The binder covers a patch of an HD domain-containing protein from Mycobacteriales where helices and loops meet. Leucines, valines and a methionine make much of this surface nonpolar, with several arginines and a glutamate set among them.

Target sequence: MSSNDLHDEVEARLAPWQQQLGSDRAAYTNHVLRVLTLCDLLAADQQPRPSTREEFLTAAVLHDIGIWSAGSFDYLAPSCDQARAWLASIDRDDSTGLVVSMIDQHHKLRPAGPPHDPVEIFRRADAIDVERGLLGRFGISRGTYRDLAKRYPNHGFHRRLVSLAARRLRTHPTSPLPMLKW

Starting design, a 64-residue minibinder: SRERREARRQVLAILIASSENEPLERRVLSLSDEEIDEIFARARRSPPRGWEGVRRAIREVLSA

In silico complex, binder last:
């Protein structure tokens, strides 16, 4: 899929969330685009490419949406609920189990499965993006990430994540990082 | 363990990803395993907890 086609597919799925995303829309859109591109790189020569699969498109668009709709880092259940609703609306309930697993497992610090498994591919892709590619993990060099970020700039995404984590600290002072499990 | 140290490096990378401060990034990414262990030990020993405790501990170790 070309980058223009990918952008269109992502925008189509983000449209219902425009109001909730507000001024964060550009940052979130580009995060989703970077994650999907990273999935393709991590899948190497697998066919079809992750970015052409509904499971990956749905998971990427919705995995963090609950942060904006729920206003907290206790967002995984709302994101999974929205994924179920979307898949039902497009007659793809067969993909629900995989998509829910992708969303539910994406913040684990330990592997969610073998490297070729879609859940693990998605987890690795998100991990690379939230760390801004700085660790050079999973075969994705810092230079590769930098080129990706030139194509899809972060628009303050990482600063926004840290800001939301700071708000969590005020409401849950002993559990400020629920998504970064040991 | 190796897995725990990898997770700790990821947490540090997430924290510095928002800074857009390349000199700070290079310093944090070059920390030894012992320095990383010390950061997390400091963060556990005293308030503040969570992200802010780790940020404070980074500043302390980088200042040493």
């Amino acid at each position: 899929m070309s980058s223009n086609d990918l952008h269109d597919e992502v925008e189509a799925r983000l449209a219902p969330w425009q109001q909730q995303l507000g001024s964060d829309r550009a940052a979130y859109t580009n995060h989703v685009l970077r994650v999907l591109t990273l999935c393709d790189l991590l899948a190497a020569d697998q066919q079809p490419r992750p970015s052409t699969r509904e499971e990956f498109l749905t998971a990427a668009v919705l995995h963090d949406i609950g942060i904006w709709s729920a206003g907290s880092f206790d967002y995984l259940a709302p994101s999974c609920d929205q994924a179920r609703a979307w898949l039902a609306s497009i007659d793809r309930d067969d993909s629900t189990g995989l998509v829910v697993s992708m969303i539910d497992q994406h913040h684990k610090l330990r592997p969610a499965g073998p490297p070729h498994d879609p859940v693990e591919i998605f987890r690795r892709a998100d991990a690379i993006d939230v760390e801004r590619g700085l660790l050079g993990r999973f075969g994705i060099s810092r230079g590769t990430y930098r080129d990706l970020a030139k194509r899809y700039p972060n628009h303050g995404f990482h600063r926004r994540l840290v800001s939301l984590a700071a708000r969590r600290l005020r409401t849950h002072p002993t559990s400020p990082l629920p998504m970064l499990k040991w | 363990s190796r897995e725990r140290r990898e997770a700790r490096r990821q947490v540090l990378a997430i924290l510095i990803a928002s800074s857009e401060n390349e000199p700070l990034e290079r310093r944090v990414l070059s920390l030894s395993d012992e320095e990383i262990d010390e950061i997390f030990a400091r963060a556990r020993r005293s308030p503040p907890r969570g992200w802010e405790g780790v940020r404070r501990a980074i500043r302390e170790v980088l200042s040493a």

Every structure here is a model, and every verdict on binding is a prediction drawn from the modeled interface, with nothing measured. Each trial mutates the best design so far, called the baseline, and is compared with it. Residues numbered up to 64 belong to the binder, and those above 100 belong to the target.

## Trial 1: positions 6 and 49

What happens with E6→R + R49→Q, in the binder's first helix and one of its loops?

The pair is disfavored by the calculation, and the baseline stays. E6 has no lasting contact with the target, and R49 only grazes target L169 and P173. The variant cannot be placed reliably on the target, so there are no new contacts to read. The old ones do not explain the result, and neither mutation can be singled out.

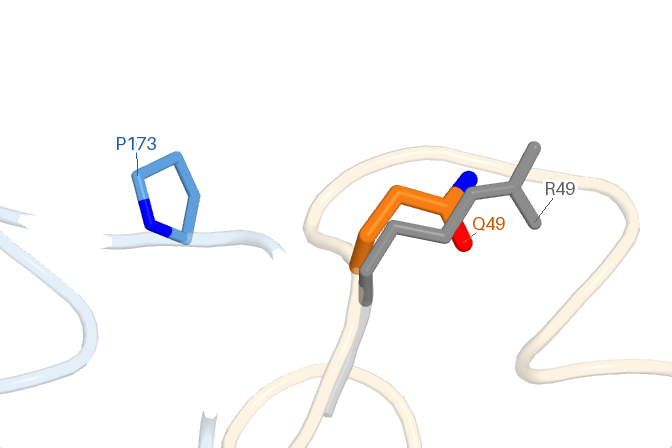
R49→Q near target P173, with the old side chain in gray, the new one in orange and the target in blue. Throughout, dashed lines are the polar contacts of just the one model drawn; the text follows the consensus of the predictions, so the two can differ.

## Trial 2: position 9

How does R9→I, in helix 1, fare?

It brings a large predicted loss and is dropped. R9 only brushes target L135. Isoleucine might seem a natural partner for a leucine, yet the variant has no dependable modeled position. So faint a contact does not account for the loss, though removing a charge and putting a β-branched residue into a helix may both matter.

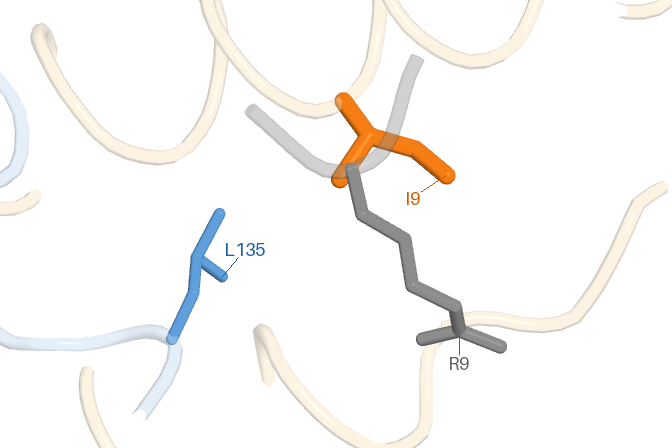
R9→I beside target L135.

## Trial 3: position 10

What does Q10→R do in helix 1?

The variant is expected to be a weaker binder, so Q10 stays. The glutamine rests against target L109 and hydrogen bonds to R137. With arginine, the model settles on no trustworthy arrangement. A plausible reading is that the longer side chain cannot reproduce the hydrogen bond and brings a positive charge up to a target arginine.

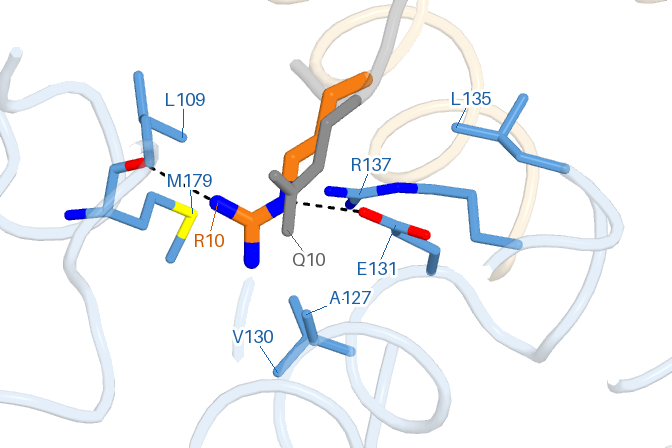
Q10→R among target L109, V130, E131, L135 and R137.

## Trial 4: position 7

What comes of A7→E, also in helix 1?

This is a predicted gain, and E7 enters the baseline. Alanine lies against target L109 and W182. Glutamate gives up W182 but keeps L109, and it reaches R110 to form a salt bridge. Its side chain probably suits both neighbors, with a short carbon stretch for the leucine and a negative tip for the arginine.

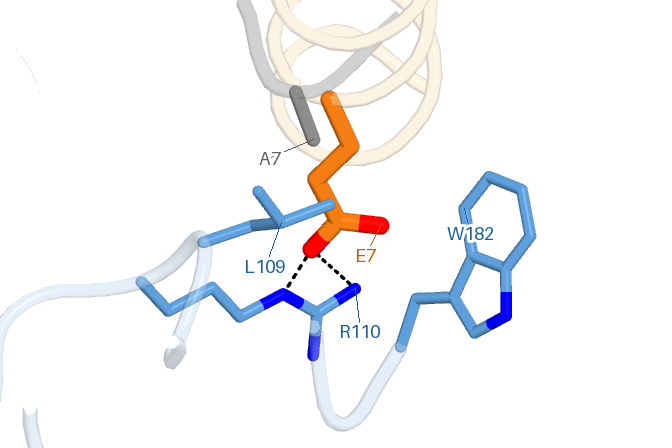
A7→E with target L109, R110 and W182.

## Trial 5: position 20

How does the calculation treat E20→Q, in the loop after helix 1?

It strongly disfavors the mutation, and E20 is retained. The glutamate makes only glancing contact with target R132, and the glutamine variant yields no reliable complex. The two side chains are nearly the same shape, which suggests that negative charge matters near this arginine-rich surface, although the light contact alone would not foretell such a loss.

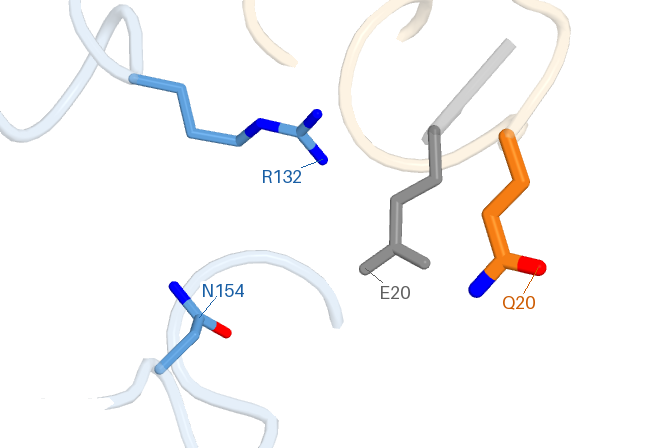
E20→Q near target R132 and N154.

## Trial 6: position 25

What is the effect of E25→H in helix 2?

The result is a large predicted loss, leaving the baseline as it is. E25 forms a salt bridge with target R132 while lying against L134. Histidine is mostly uncharged at neutral pH and has a rigid ring in place of the carboxylate. The variant's placement is uncertain, and losing the charge pair is a likely cause.

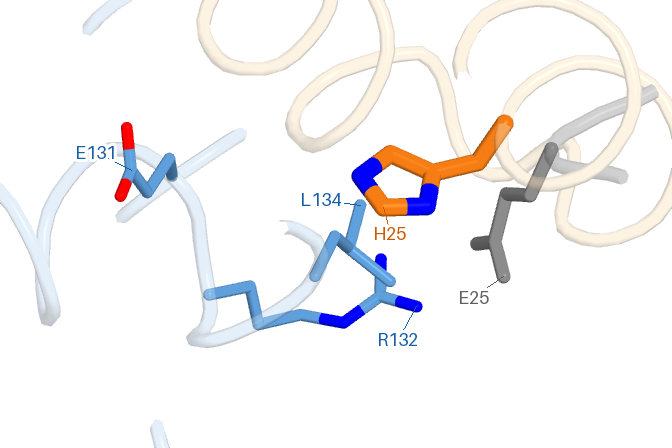
E25→H, with the variant laid onto the earlier design's pose, beside target E131, R132 and L134.

## Trial 7: position 3

Where does E3→L, near the start of helix 1, leave the design?

Predicted binding is about the same, and the mutation is not carried forward. The salt bridge from E3 to target R110 disappears, and leucine only skims L109 and M179. Elsewhere, binder R9 gains contact with L135 and A13 with E131, while A17 loses H158 and R4 comes close to the like-charged R110. These shifts may cancel, or E7 may make another acid at R110 dispensable.

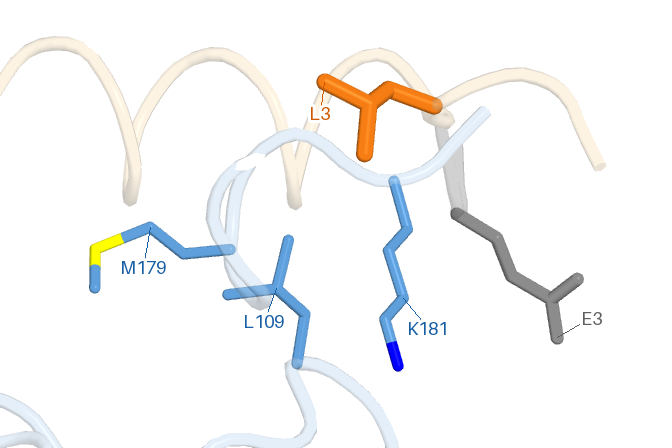
E3→L, with the old binder laid onto the new pose, near target L109, M179 and K181.

## Trial 8: positions 28 and 51

What follows from V28→L + W51→M, in helices 2 and 4?

Together they are favored by the calculation, and both join the baseline. V28 has no persistent target contact, whereas the longer leucine reaches L134 and L135. At position 51, tryptophan sits against target A165, L177 and L180. The flexible methionine keeps A165 and L180, leaves L177 and adds V162 and A166.

Beyond these sites, binder R9 meets L135, A13 meets E131, and E25 gains a backbone hydrogen bond with R142, while A17 loses H158. A closer nonpolar fit is a reasonable explanation, but the credit belongs to the pair.

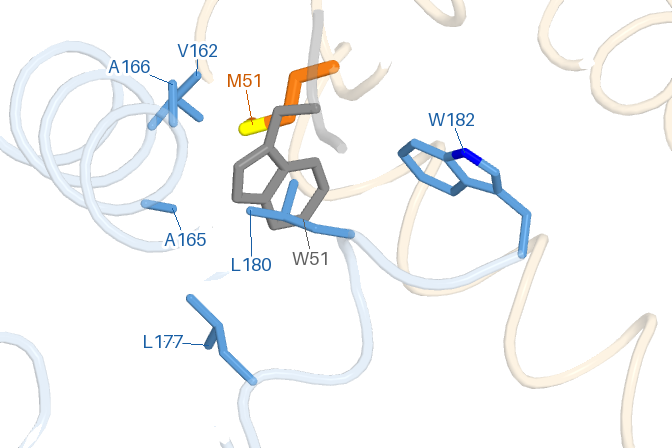
W51→M among target V162, A165, A166, L177 and L180.

## Trial 9: position 14

What does the calculation make of I14→V in helix 1?

It finds little difference, and I14 remains. Isoleucine touches target V130, E131 and M179, while valine, a carbon shorter, holds only V130. This suggests that the extra reach adds little so long as a nonpolar side chain still meets V130.

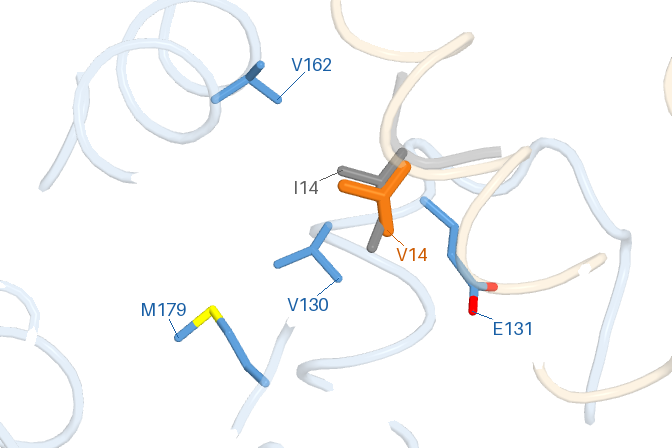
I14→V with target V130, E131 and M179.

## Trial 10: position 25

How does E25→N turn out in helix 2?

The variant is expected to be a much weaker binder and is set aside. In the baseline, E25 has its salt bridge to target R132, its contact with L134 and a backbone hydrogen bond with R142. Asparagine keeps no stable target contact, and the binder adopts a different pose. Histidine and asparagine both lack the negative charge, so both results point to a need for glutamate's charge, and perhaps its reach.

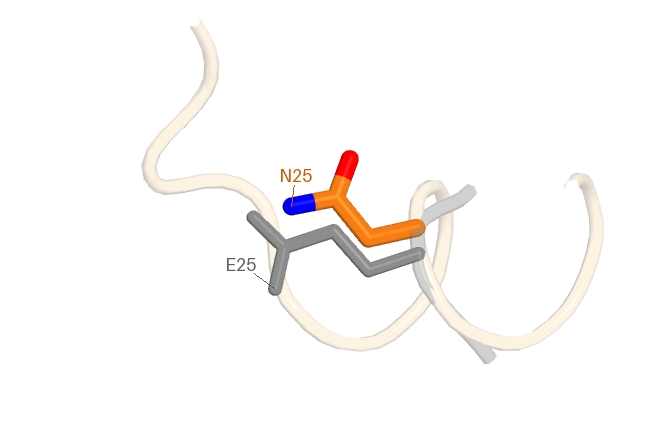
E25→N, with the old binder laid onto the new pose and no target residue close enough to be drawn.

## Trial 11: position 8

What happens when helix 1 carries R8→K?

The prediction is essentially unchanged, so the baseline keeps R8. Arginine just grazes target W182, and lysine has no consistent contact. The swap preserves the positive charge at the rim of the interface, where the touch on W182 appears to count for little.

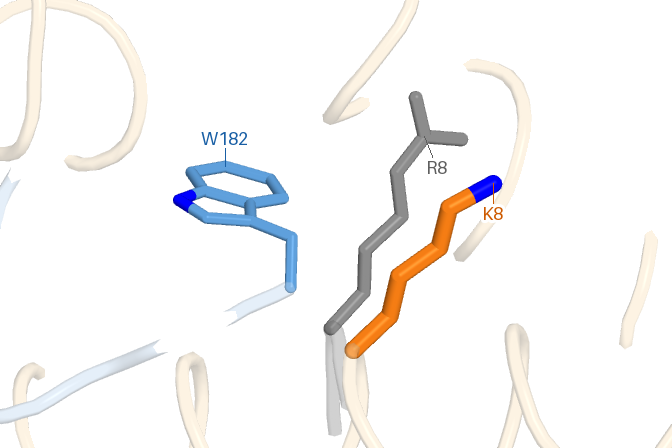
R8→K near target W182.

## Trial 12: position 18

How does S18→A, at the end of helix 1, compare with the baseline?

It is expected to be a stronger binder and becomes the new baseline. Serine and alanine both sit against target H158 and V162, and with alanine, binder L15 also reaches V162. Alanine favors helices more than serine does and has no hydroxyl to bury against a valine. Either property could help this end of the helix settle onto the target.

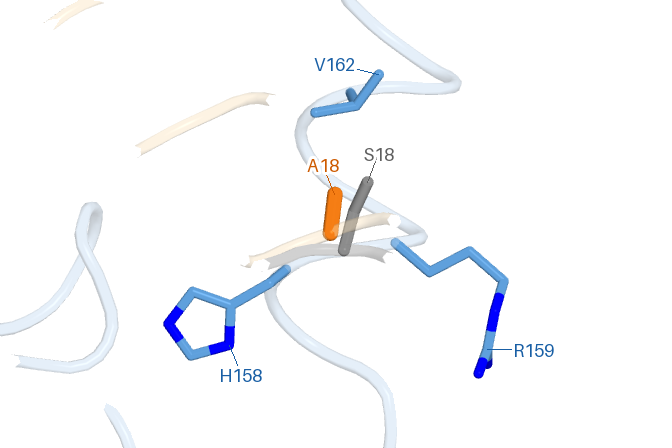
S18→A beside target H158, R159 and V162.

## Trial 13: position 10

What is the outcome of Q10→F in helix 1?

The calculation disfavors it, and glutamine stays. In this baseline, Q10 lies against target L109 and R137 and hydrogen bonds to both R137 and the L109 backbone. Phenylalanine contacts L109, A127, V130 and E131, but its ring cannot supply those bonds. Binder M51 also gains W182, while A13 loses E131. The added nonpolar contact apparently does not repay the lost hydrogen bonds.

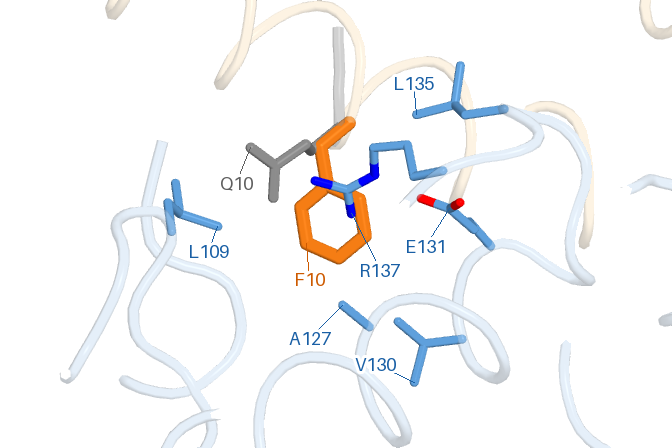
Q10→F among target L109, A127, V130, E131 and R137.

## Trial 14: position 10

And what of Q10→N at the same site?

A predicted loss results, and the baseline is unchanged. Asparagine has the same amide as glutamine on a shorter stem. It makes neither hydrogen bond and only brushes target L109, E131, L135 and R137. Binder E7 also loses its close fit against R110, and A13 loses E131. Taken with arginine and phenylalanine, this implies that the site needs an amide held at glutamine's length.

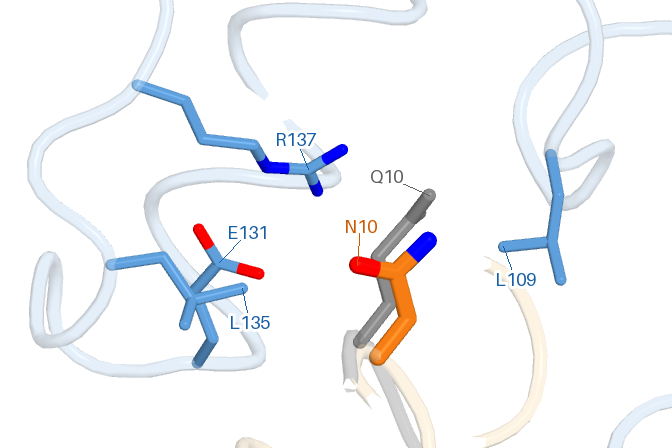
Q10→N with target L109, E131, L135 and R137.

## Trial 15: position 11

What does V11→F bring to helix 1?

It makes for a weaker predicted binder and is not kept. Valine lightly touches target L109, M179 and L180. Phenylalanine presses more firmly on M179 and L180, but neighboring Q10 loses its hydrogen bond to the L109 backbone. The ring may nudge the helix enough to trade a well-placed polar bond for less useful bulk.

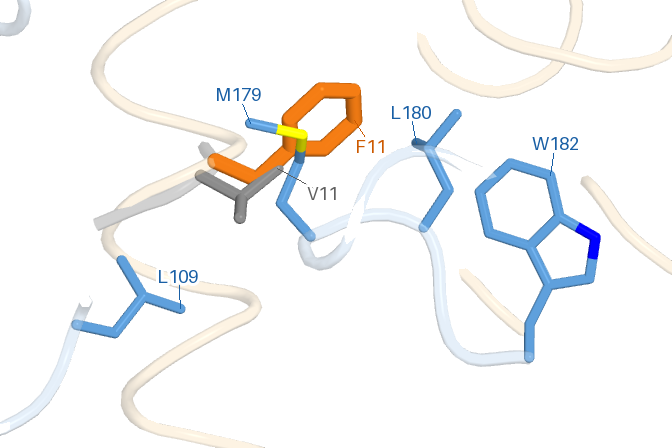
V11→F among target L109, M179, L180 and W182.

## Trial 16: positions 29 and 31

How does the design respond to L29→A + L31→A, in the loop after helix 2?

The predicted loss is large, and both leucines stay. L29 lies against target L135 and R142, and alanine retains only R142. Position 31 has no regular target contact in either form. The effects spread: Q10 loses its hydrogen bond to R137, E25 its backbone bond with R142, and E3 its close fit against R110. The leucines may cover the target, brace the binder's own fold, or both, and this trial cannot separate their roles.

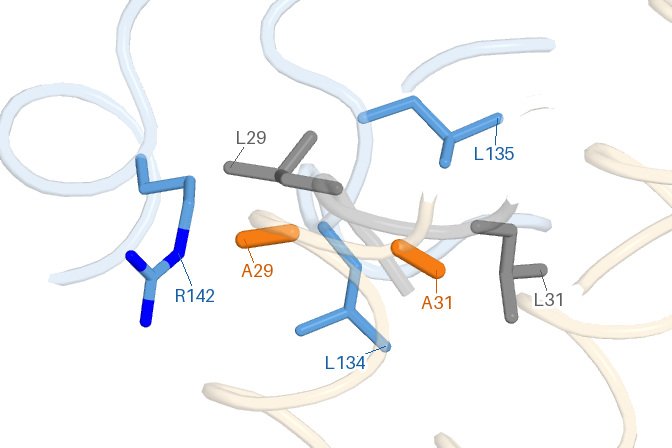
L29→A + L31→A, with target L134, L135 and R142.

## Trial 17: positions 32 and 54

What about S32→T + V54→I, in that loop and in helix 4?

The calculation rates the pair about level with the baseline, and neither is adopted. Neither position holds a sustained contact with the target, before or after. Each mutation adds a single carbon and keeps the side chain's character, which fits the lack of a clear effect.

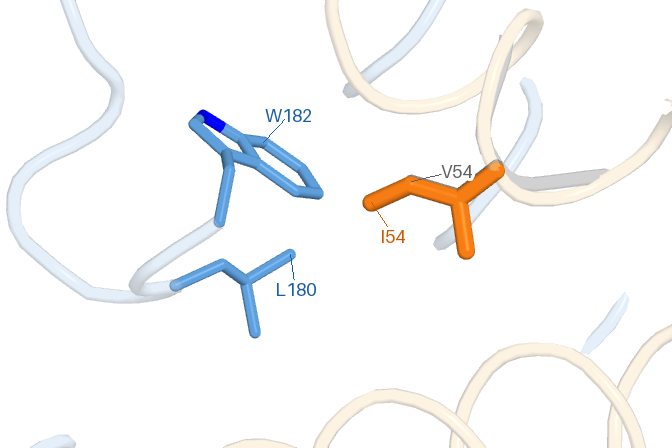
V54→I near target L180 and W182.

## Trial 18: position 51

What does M51→L do in helix 4?

Expected binding hardly moves, so M51 remains. Methionine contacts target V162, A165 and L180, while leucine keeps L180 and exchanges the others for L169. This nonpolar patch seems to accept either medium-sized side chain. Tryptophan also touches L180, and its replacement is tested only alongside V28→L, so any preference over tryptophan remains unproven.

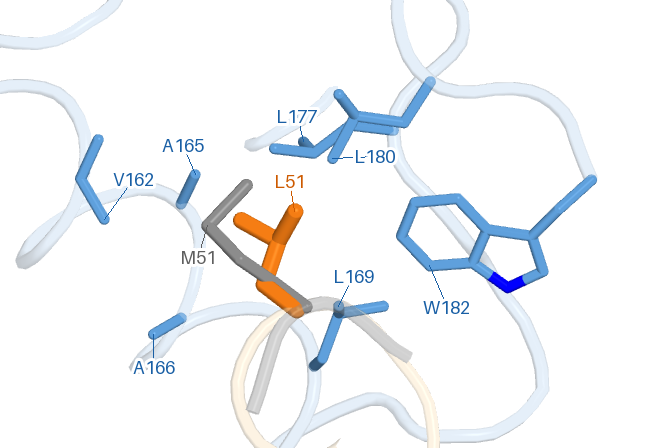
M51→L among target V162, A165, L169 and L180.

## What the target wants

The best design overall comes from trial 12 and carries A7→E + S18→A + V28→L + W51→M. It is expected to be a much stronger binder than the starting design, and its interface is modeled with confidence.

Final sequence: SRERREERRQVLAILIAASENEPLERRLLSLSDEEIDEIFARARRSPPRGMEGVRRAIREVLSA

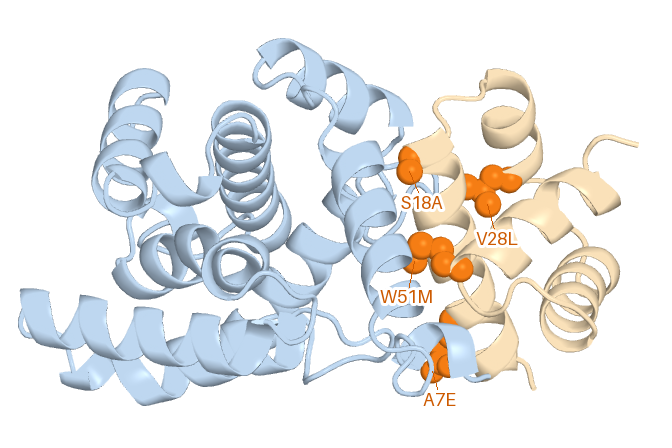
The whole final complex, with the target in pale blue, the binder in pale orange and the side chains that differ from the start as orange spheres.

The predictions favor acidic binder residues facing the target's arginines: E7 at R110, E25 at R132, and E20, which forms a salt bridge with R159 in the final model. E3 also pairs with R110 but appears replaceable when E7 is present. At position 10, they favor glutamine, whose amide reaches both R137 and the L109 backbone.

Around these polar anchors, the calculation favors nonpolar side chains of modest size. L28 and L29 cover the target's L134 and L135 loop, isoleucine or valine at position 14 meets V130, and A18 fits against H158 and V162. Methionine or leucine at position 51 serves the patch around L180.

The predictions argue against removing the charge at position 20 or 25, putting arginine, phenylalanine or asparagine at position 10, and trimming L29 and L31 together. They also disfavor isoleucine at position 9, phenylalanine at position 11 and the pair E6→R + R49→Q. On this surface, added nonpolar contact is not favored where it costs the hydrogen bonds of Q10.